The binder covered a surface of the target, a DUF1292 domain-containing protein from Lachnospiraceae, made up of the edge of a β-sheet, an adjoining loop and one face of a helix. Hydrophobic and charged side chains lay side by side across it. The binder was an 89-residue miniprotein, and each variant was built on the best design so far and compared with it. All structures and changes in binding were computed, and none was measured in the laboratory.

Target sequence: MRVLLKNFETGDFYVKEAYEVSYGIVDVDTEQRAVVFELSDGTGDFGIKGLSPEEGNELVRKVAIQGYIDLTHYEDVYFEPYFDEDEE

Starting binder sequence: SINLELLIKFVKEVVEVISKMPPGEPPTGLIFKNEGKTVKVLLIPREEGTPPVLIYAIEEPFSEEEKRRIREALEELGKEINIKIIEIQ

Co-folded model of the target and the binder:
């Protein structure tokens, strides 16, 4: 699955390749809701927080069906690397 | 320790959203992260005349006791809301 993103500091568009997309709870203490993309290169997760169940499930299904998504209108895309957390 | 109450509440919430959709909608992938531990769920919406199906996988690194508790909670949920529950690897 290909995800088109925008760096809002530079205005540059970029693409990430994900092998899986889900809607869920990513922090049980805050009950944080998010759509989560798992990177195909195994370096981490990225996603969009704060989506309702309706919004999140619609996004997940759309990506799963069409194999790509344009997220260039989301400014608050987070990235969670696997390895940097292990080094600390 | 896994927050089973939040997991069950979350699955119920999503099942309710999906049940309002027309029959024949595509499956929905769900993720539940609890302190670095992950449960993945696939919800298959109902076909005409059949209940929805929940397929789940318990990922690393849950203890055997935690896995047993998750299985029991999801099986009880399936009985409560009349959906079929299937575990996969």
């Amino acid at each position: 699955m290909r995800v088109l993103l925008k760096n809002f500091e530079t205005g540059d568009f970029y693409v990430k390749e994900a092998y899986e997309v889900s809607y869920g709870i990513v922090d049980v203490d805050t009950e944080q809701r998010a759509v989560v993309f798992e990177l195909s290169d195994g370096t981490g997760d990225f996603g969009i927080k704060g989506l309702s169940p309706e919004e999140g499930n619609e996004l997940v299904r759309k990506v799963a069906i069409q194999g790509y998504i344009d997220l260039t209108h989301y400014e608050d895309v987070y990235f969670e690397p696997y390895f940097d957390e292990d080094e600390e | 320790s896994i927050n089973l109450e939040l997991l069950i509440k979350f699955v119920k919430e999503v099942v309710e959203v999906i049940s309002k959709m027309p029959p024949g909608e595509p499956p929905t992938g769900l993720i539940f992260k609890n302190e670095g531990k992950t449960v993945k769920v696939l919800l298959i919406p109902r076909e005409e005349g059949t209940p929805p199906v929940l397929i789940y996988a318990i990922e690393e690194p849950f203890s055997e006791e935690e896995k047993r508790r998750i299985r029991e909670a999801l099986e009880e949920l399936g009985k409560e809301i009349n959906i079929k529950i299937i575990e996969i690897q």

In the starting model, the binder's first strand ran along the target's sheet, with backbone hydrogen bonds to target Y23 and I25. The binder's first helix lay over the same stretch and reached the target helix at P53 and E54. Salt bridges joined binder K9 to target E31, binder E13 to target R33, binder K33 to target D45, and binder K40 to target E20 and E38.

What K33->E did to predicted binding was to reduce it sharply. Binder K33, in the first strand, had hydrogen-bonded through its backbone to target I25, rested against V26 and formed a salt bridge with D45. The variant could not be placed on the target with confidence. Glutamate would set one carboxylate against another, probably turning attraction into repulsion.

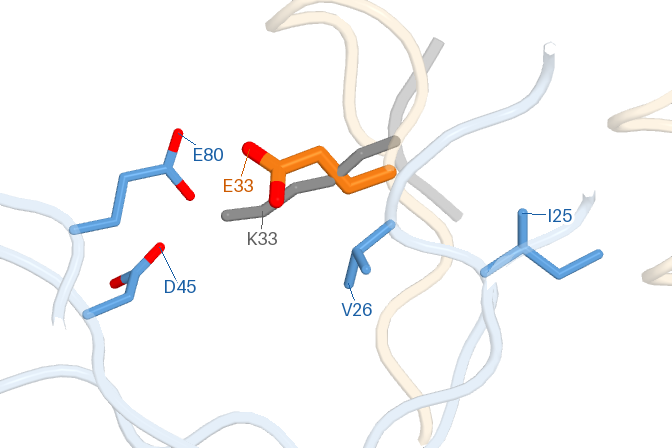
K33->E laid onto the earlier pose near target I25, V26, D45 and E80, with the old side chain gray, the new one orange and target residues blue. These views use one predicted model apiece and draw its polar contacts as dashes; the text goes by what most predictions agree on, which may be fewer bonds.

With K33->R, the predicted association also deteriorated, plainly but less severely, and again no reliable pose emerged. Arginine kept the positive charge, so charge alone was evidently insufficient. Its broad guanidinium group may have fitted beside target V26 and D45 less well than the compact amine of lysine.

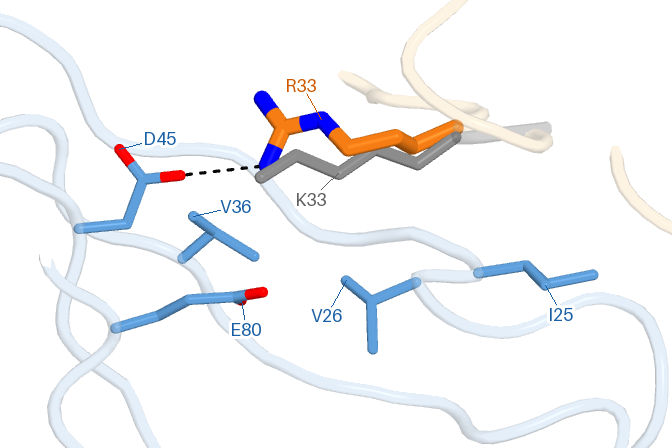
K33->R beside target I25, V26, V36, D45 and E80.

Under L30->Y, interaction with the target was predicted to be favoured. Leucine at this first-strand position had packed against target Y23. Tyrosine kept that contact and added a hydrogen bond to N57, plausibly helping by linking the target's sheet edge to its helix. Nearby, binder V17 gained contact with target N57 and binder E25 with target R61, while packing fell away between binder P26 and target R61, binder T28 and target N57, and binder K40 and target E20. The mutation was carried forward.

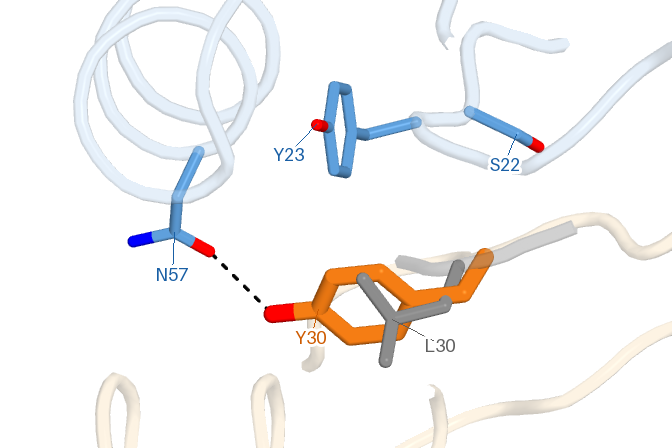
L30->Y beside target S22, Y23 and N57.

Owing to G29->D, the modelled complex weakened greatly, and its arrangement became uncertain. Binder G29, in the first strand, had made a backbone hydrogen bond with target Y23. Glycine lets a neighbouring strand approach closely, whereas aspartate probably crowded the pairing and brought negative charge towards an already acidic sheet.

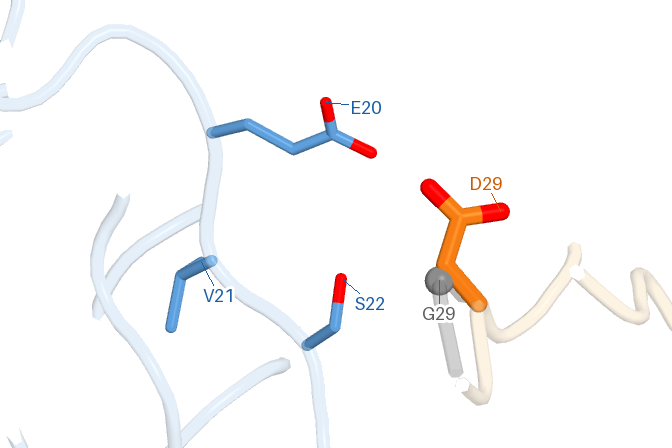
G29->D beside target E20, V21 and S22.

The effect of K33->H on predicted binding was a large reduction, with no dependable pose. Histidine is shorter than lysine and mostly uncharged at neutral pH, so it was unlikely to maintain the salt bridge to target D45. Taken together, the substitutions at this strand position suggested a need for both the charge and the slender reach of lysine.

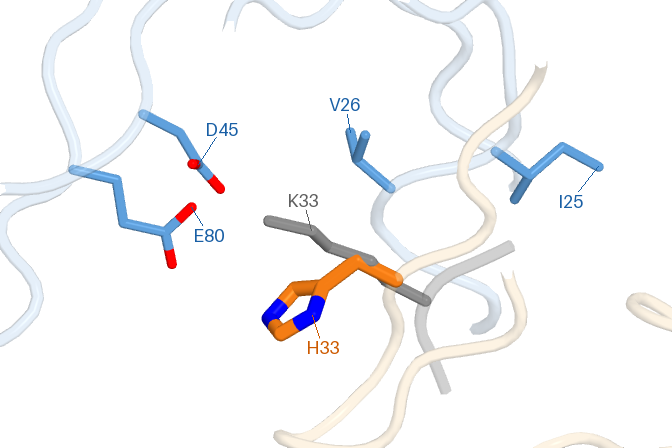
K33->H laid onto the earlier pose near target I25, V26, D45 and E80.

With I31->A, the computed association deteriorated markedly. Binder I31 sat in the middle of the paired strand, hydrogen-bonding through its backbone to target Y23 and I25 and packing against S22 and V36. The alanine variant had no well-defined position on the target. Alanine can make the same backbone bonds, so the likelier causes were lost hydrophobic packing and a weaker preference for strand conformation.

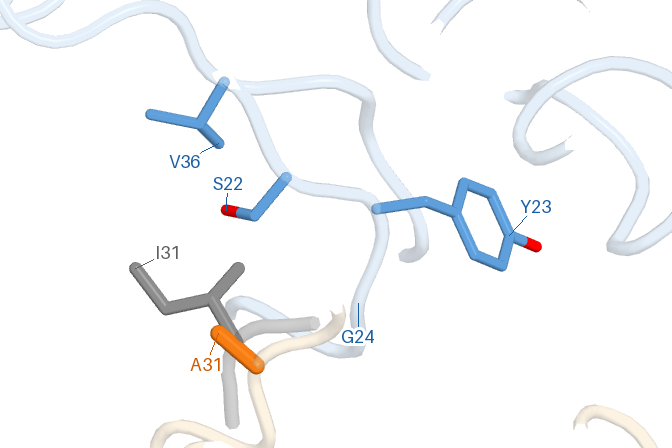
I31->A beside target S22, Y23, G24 and V36.

Under F32->M, the predicted interaction was disfavoured, plainly though not drastically. Phenylalanine at this first-strand position had covered target I25 and V28, whereas methionine kept V28 but lost I25. A broad, rigid ring appeared to span this hydrophobic patch better than a flexible chain.

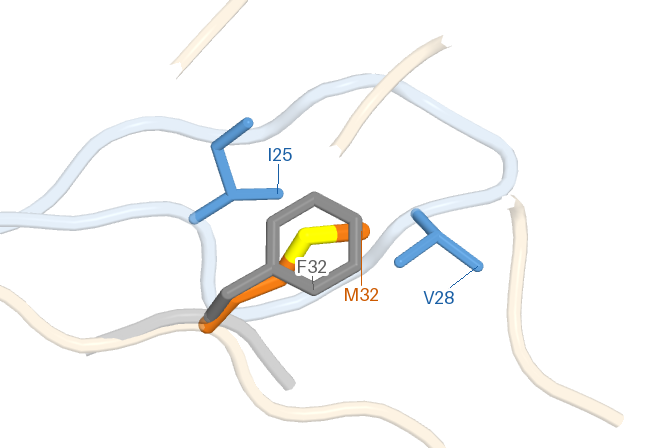
F32->M beside target I25 and V28.

As a result of V17->E, the modelled complex weakened substantially. Binder V17, in the first helix, had rested against P53, E54 and N57 of the target helix, and no trustworthy pose was found without it. Glutamate would replace a small nonpolar contact with a negative charge close to target E54, which could account for the loss.

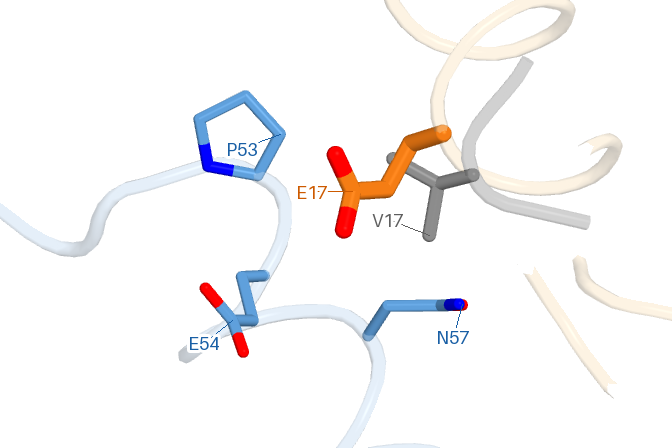
V17->E beside target P53, E54 and N57.

What Y30->E did to predicted binding was to lower it steeply, leaving the binder's placement unresolved. The strand tyrosine had packed against target Y23 and hydrogen-bonded to N57. Glutamate can accept hydrogen bonds, but it offers little nonpolar surface for target Y23 and would be costly to shield from water.

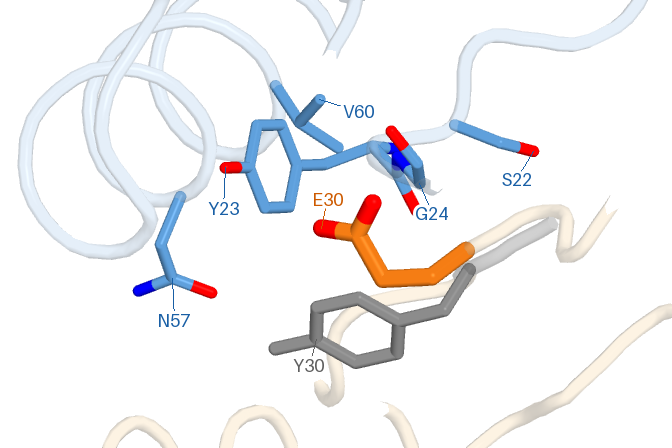
Y30->E laid onto the earlier pose near target S22, Y23, G24, N57 and V60.

With N34->V, the association was predicted to deteriorate badly. Binder N34, at the end of the first strand, had touched V28 in the target loop. Valine might seem a natural partner for another valine, yet the variant gave no credible pose. The contacts did not explain this, although branching close to the backbone may have suited the end of the strand poorly.

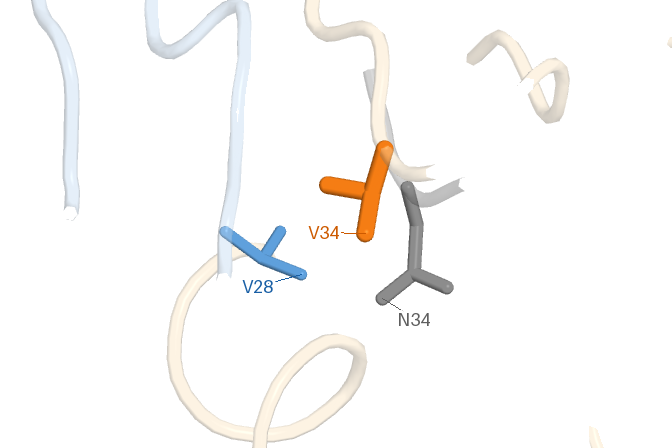
N34->V laid onto the earlier pose near target V28.

Under Y30->K, the computed interaction was strongly disfavoured, and the pose was again uncertain. Lysine has no ring to lay against target Y23 and could not be assumed to keep the hydrogen bond to N57. Since both charges fared badly where leucine had served and tyrosine had done better, this strand position seemed to call for an uncharged, largely hydrophobic side chain.

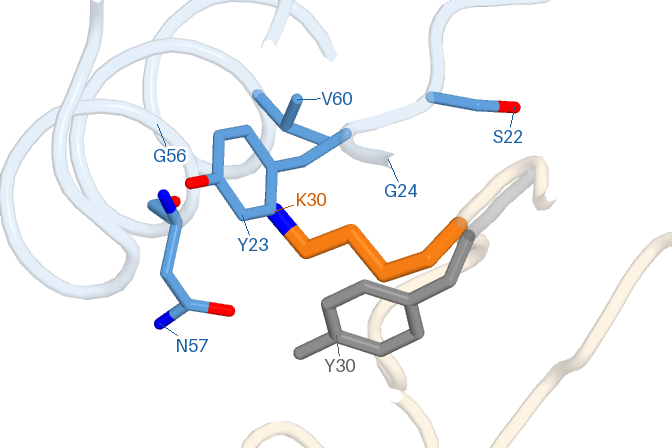
Y30->K laid onto the earlier pose near target S22, Y23, G24, G56, N57 and V60.

Owing to F10->M, the predicted complex weakened severely. From the first helix, binder F10 had lain across target Y23, G24 and I25, and the methionine variant could not be reliably positioned. Because target G24 has no side chain, it presumably left a flat surface that an aromatic ring covered better than methionine could.

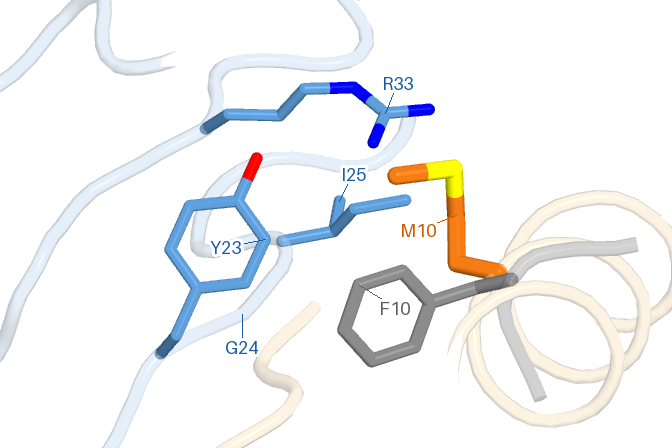
F10->M laid onto the earlier pose near target Y23, G24, I25 and R33.

The consequence of T28->E for predicted binding was a large drop, with no convincing pose. Binder T28, at the start of the first strand, had only grazed target N57, V60 and R61. Glutamate might have been expected to pair with that arginine, and such light contacts did not explain the result. A longer, charged side chain may simply have lacked room against the target helix.

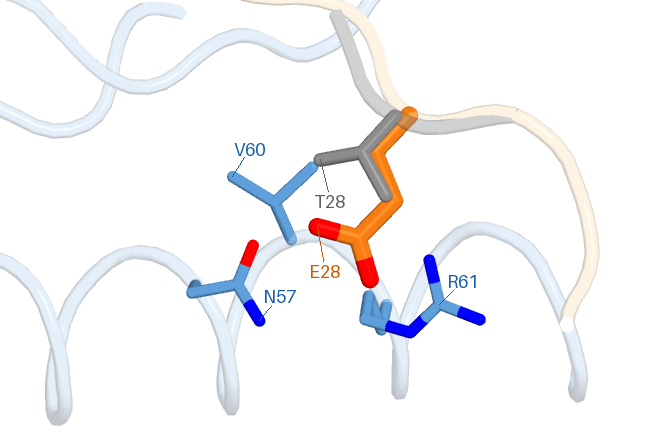
T28->E laid onto the earlier pose near target N57, V60 and R61.

With N34->T, the modelled association deteriorated considerably, and the contact with target V28 could no longer be assessed for want of a reliable pose. Threonine is polar like asparagine but branched at the β-carbon like valine. Its similarity in outcome to valine pointed to shape, more than polarity, as the difficulty at this strand end.

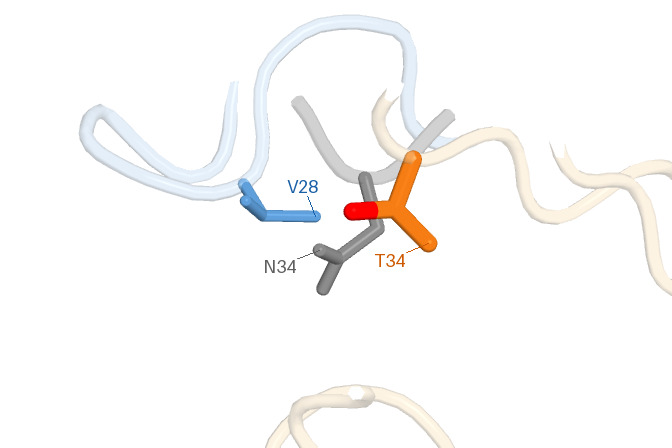
N34->T beside target V28.

Under N34->Q, interaction with the target was predicted to be favoured. Glutamine rested against target V28 just as asparagine had, so no new contact accounted for the gain. It kept the amide and avoided β-branching, and its extra methylene may have let it settle more comfortably against the target loop. This mutation joined Y30 in the best design so far.

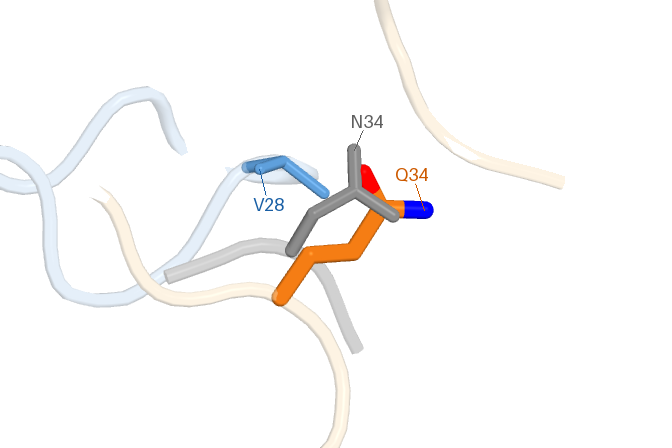
N34->Q beside target V28.

Owing to K40->E, the modelled complex weakened drastically. Binder K40 projected from the second strand to form salt bridges with target E20 and E38. With the charge reversed, no pose could be assigned with confidence, most likely because glutamate was repelled by this acidic patch.

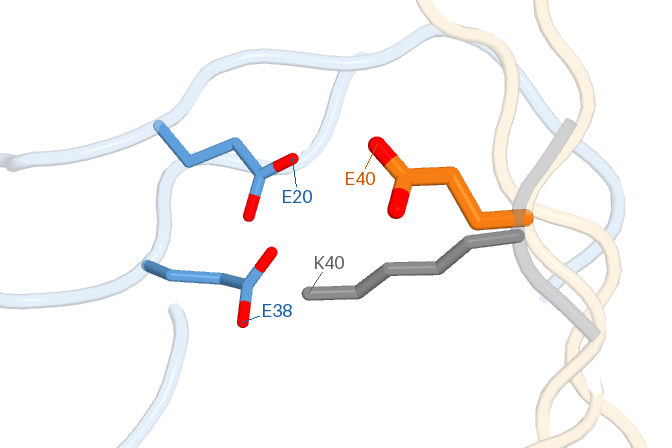
K40->E laid onto the earlier pose near target E20 and E38.

What V14->N did to predicted binding was to improve it. Valine at this first-helix position had only brushed target Y23. Asparagine packed against that ring and hydrogen-bonded to target N57, engaging the same residues as binder Y30. Binder V17 lost its contact with target E54, and binder K9 came close to the like charge of target R33, but the new contacts apparently outweighed these costs. The mutation was retained.

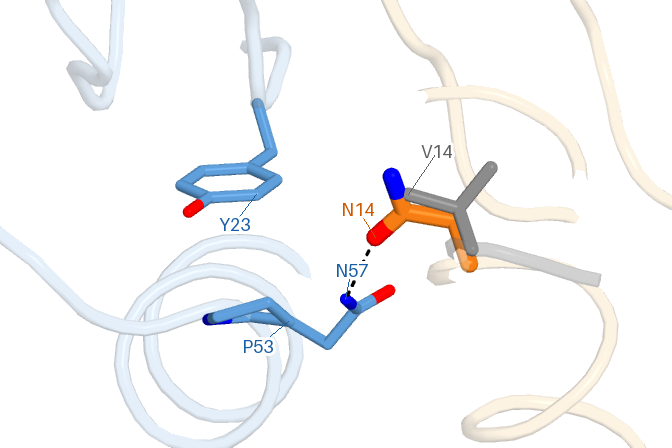
V14->N beside target Y23, P53 and N57.

With E35->K, the predicted association seemed to hold at about the same level. This binder residue lay in the loop after the first strand, and neither glutamate nor lysine made a steady contact with the target. Added positive charge apparently offered little without an acidic partner in reach, and the mutation was not kept.

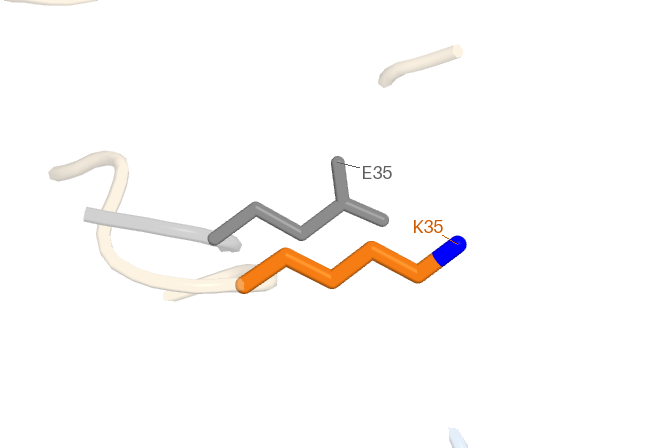
E35->K, with no target residue close enough to be drawn.

Under E13->G, the computed interaction was heavily disfavoured, and the binder's position became doubtful. Binder E13, in the first helix, had formed a salt bridge with target R33. Glycine removed that charge and also tends to destabilise helices, and this variant could not separate the two effects.

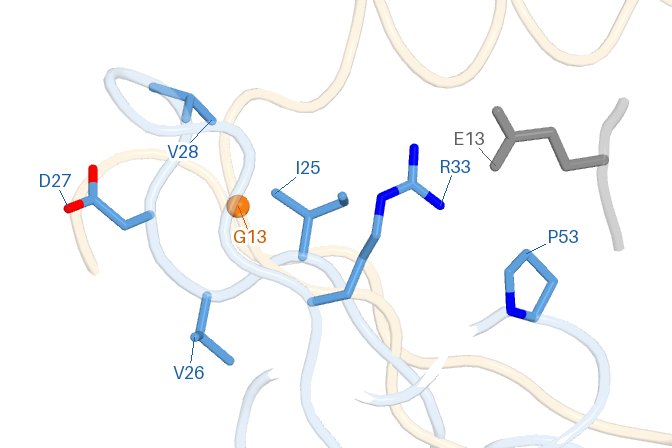
E13->G laid onto the earlier pose near target I25, V26, D27, V28, R33 and P53.

The best design overall carried V14->N/L30->Y/N34->Q. It was predicted to bind far better than the starting design, and its interface was modelled with confidence.

Final binder sequence: SINLELLIKFVKENVEVISKMPPGEPPTGYIFKQEGKTVKVLLIPREEGTPPVLIYAIEEPFSEEEKRRIREALEELGKEINIKIIEIQ

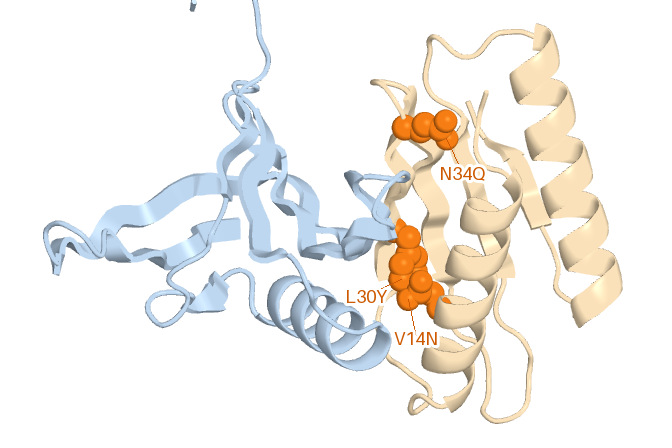
The whole final complex, with the target pale blue, the binder pale orange and side chains that differ from the start as orange spheres.

The predictions favoured a binder that paired a strand with the target's backbone at Y23 and I25 and covered that pairing with well-fitted side chains. On the binder, this meant glycine at position 29, a substantial hydrophobic residue such as isoleucine at 31, and aromatic rings at 10 and 32 over the stretch from target Y23 to V28. Tyrosine at binder position 30 and asparagine at 14 were preferred, each packing against target Y23 while hydrogen-bonding to N57. Glutamine suited binder position 34 beside target V28, and valine at 17 and threonine at 28 were better kept than exchanged for glutamate.

Charge was favoured where it met a specific partner: lysine at binder position 33 for target D45, lysine at 40 for target E20 and E38, and glutamate at 13 for target R33. The predictions argued against reversing or removing these charges, and even against arginine at 33. They also disfavoured charged side chains at binder positions 17 and 28 to 30, where those tried all fared badly, along with β-branching at 34, alanine at 31 and methionine in place of either interface phenylalanine.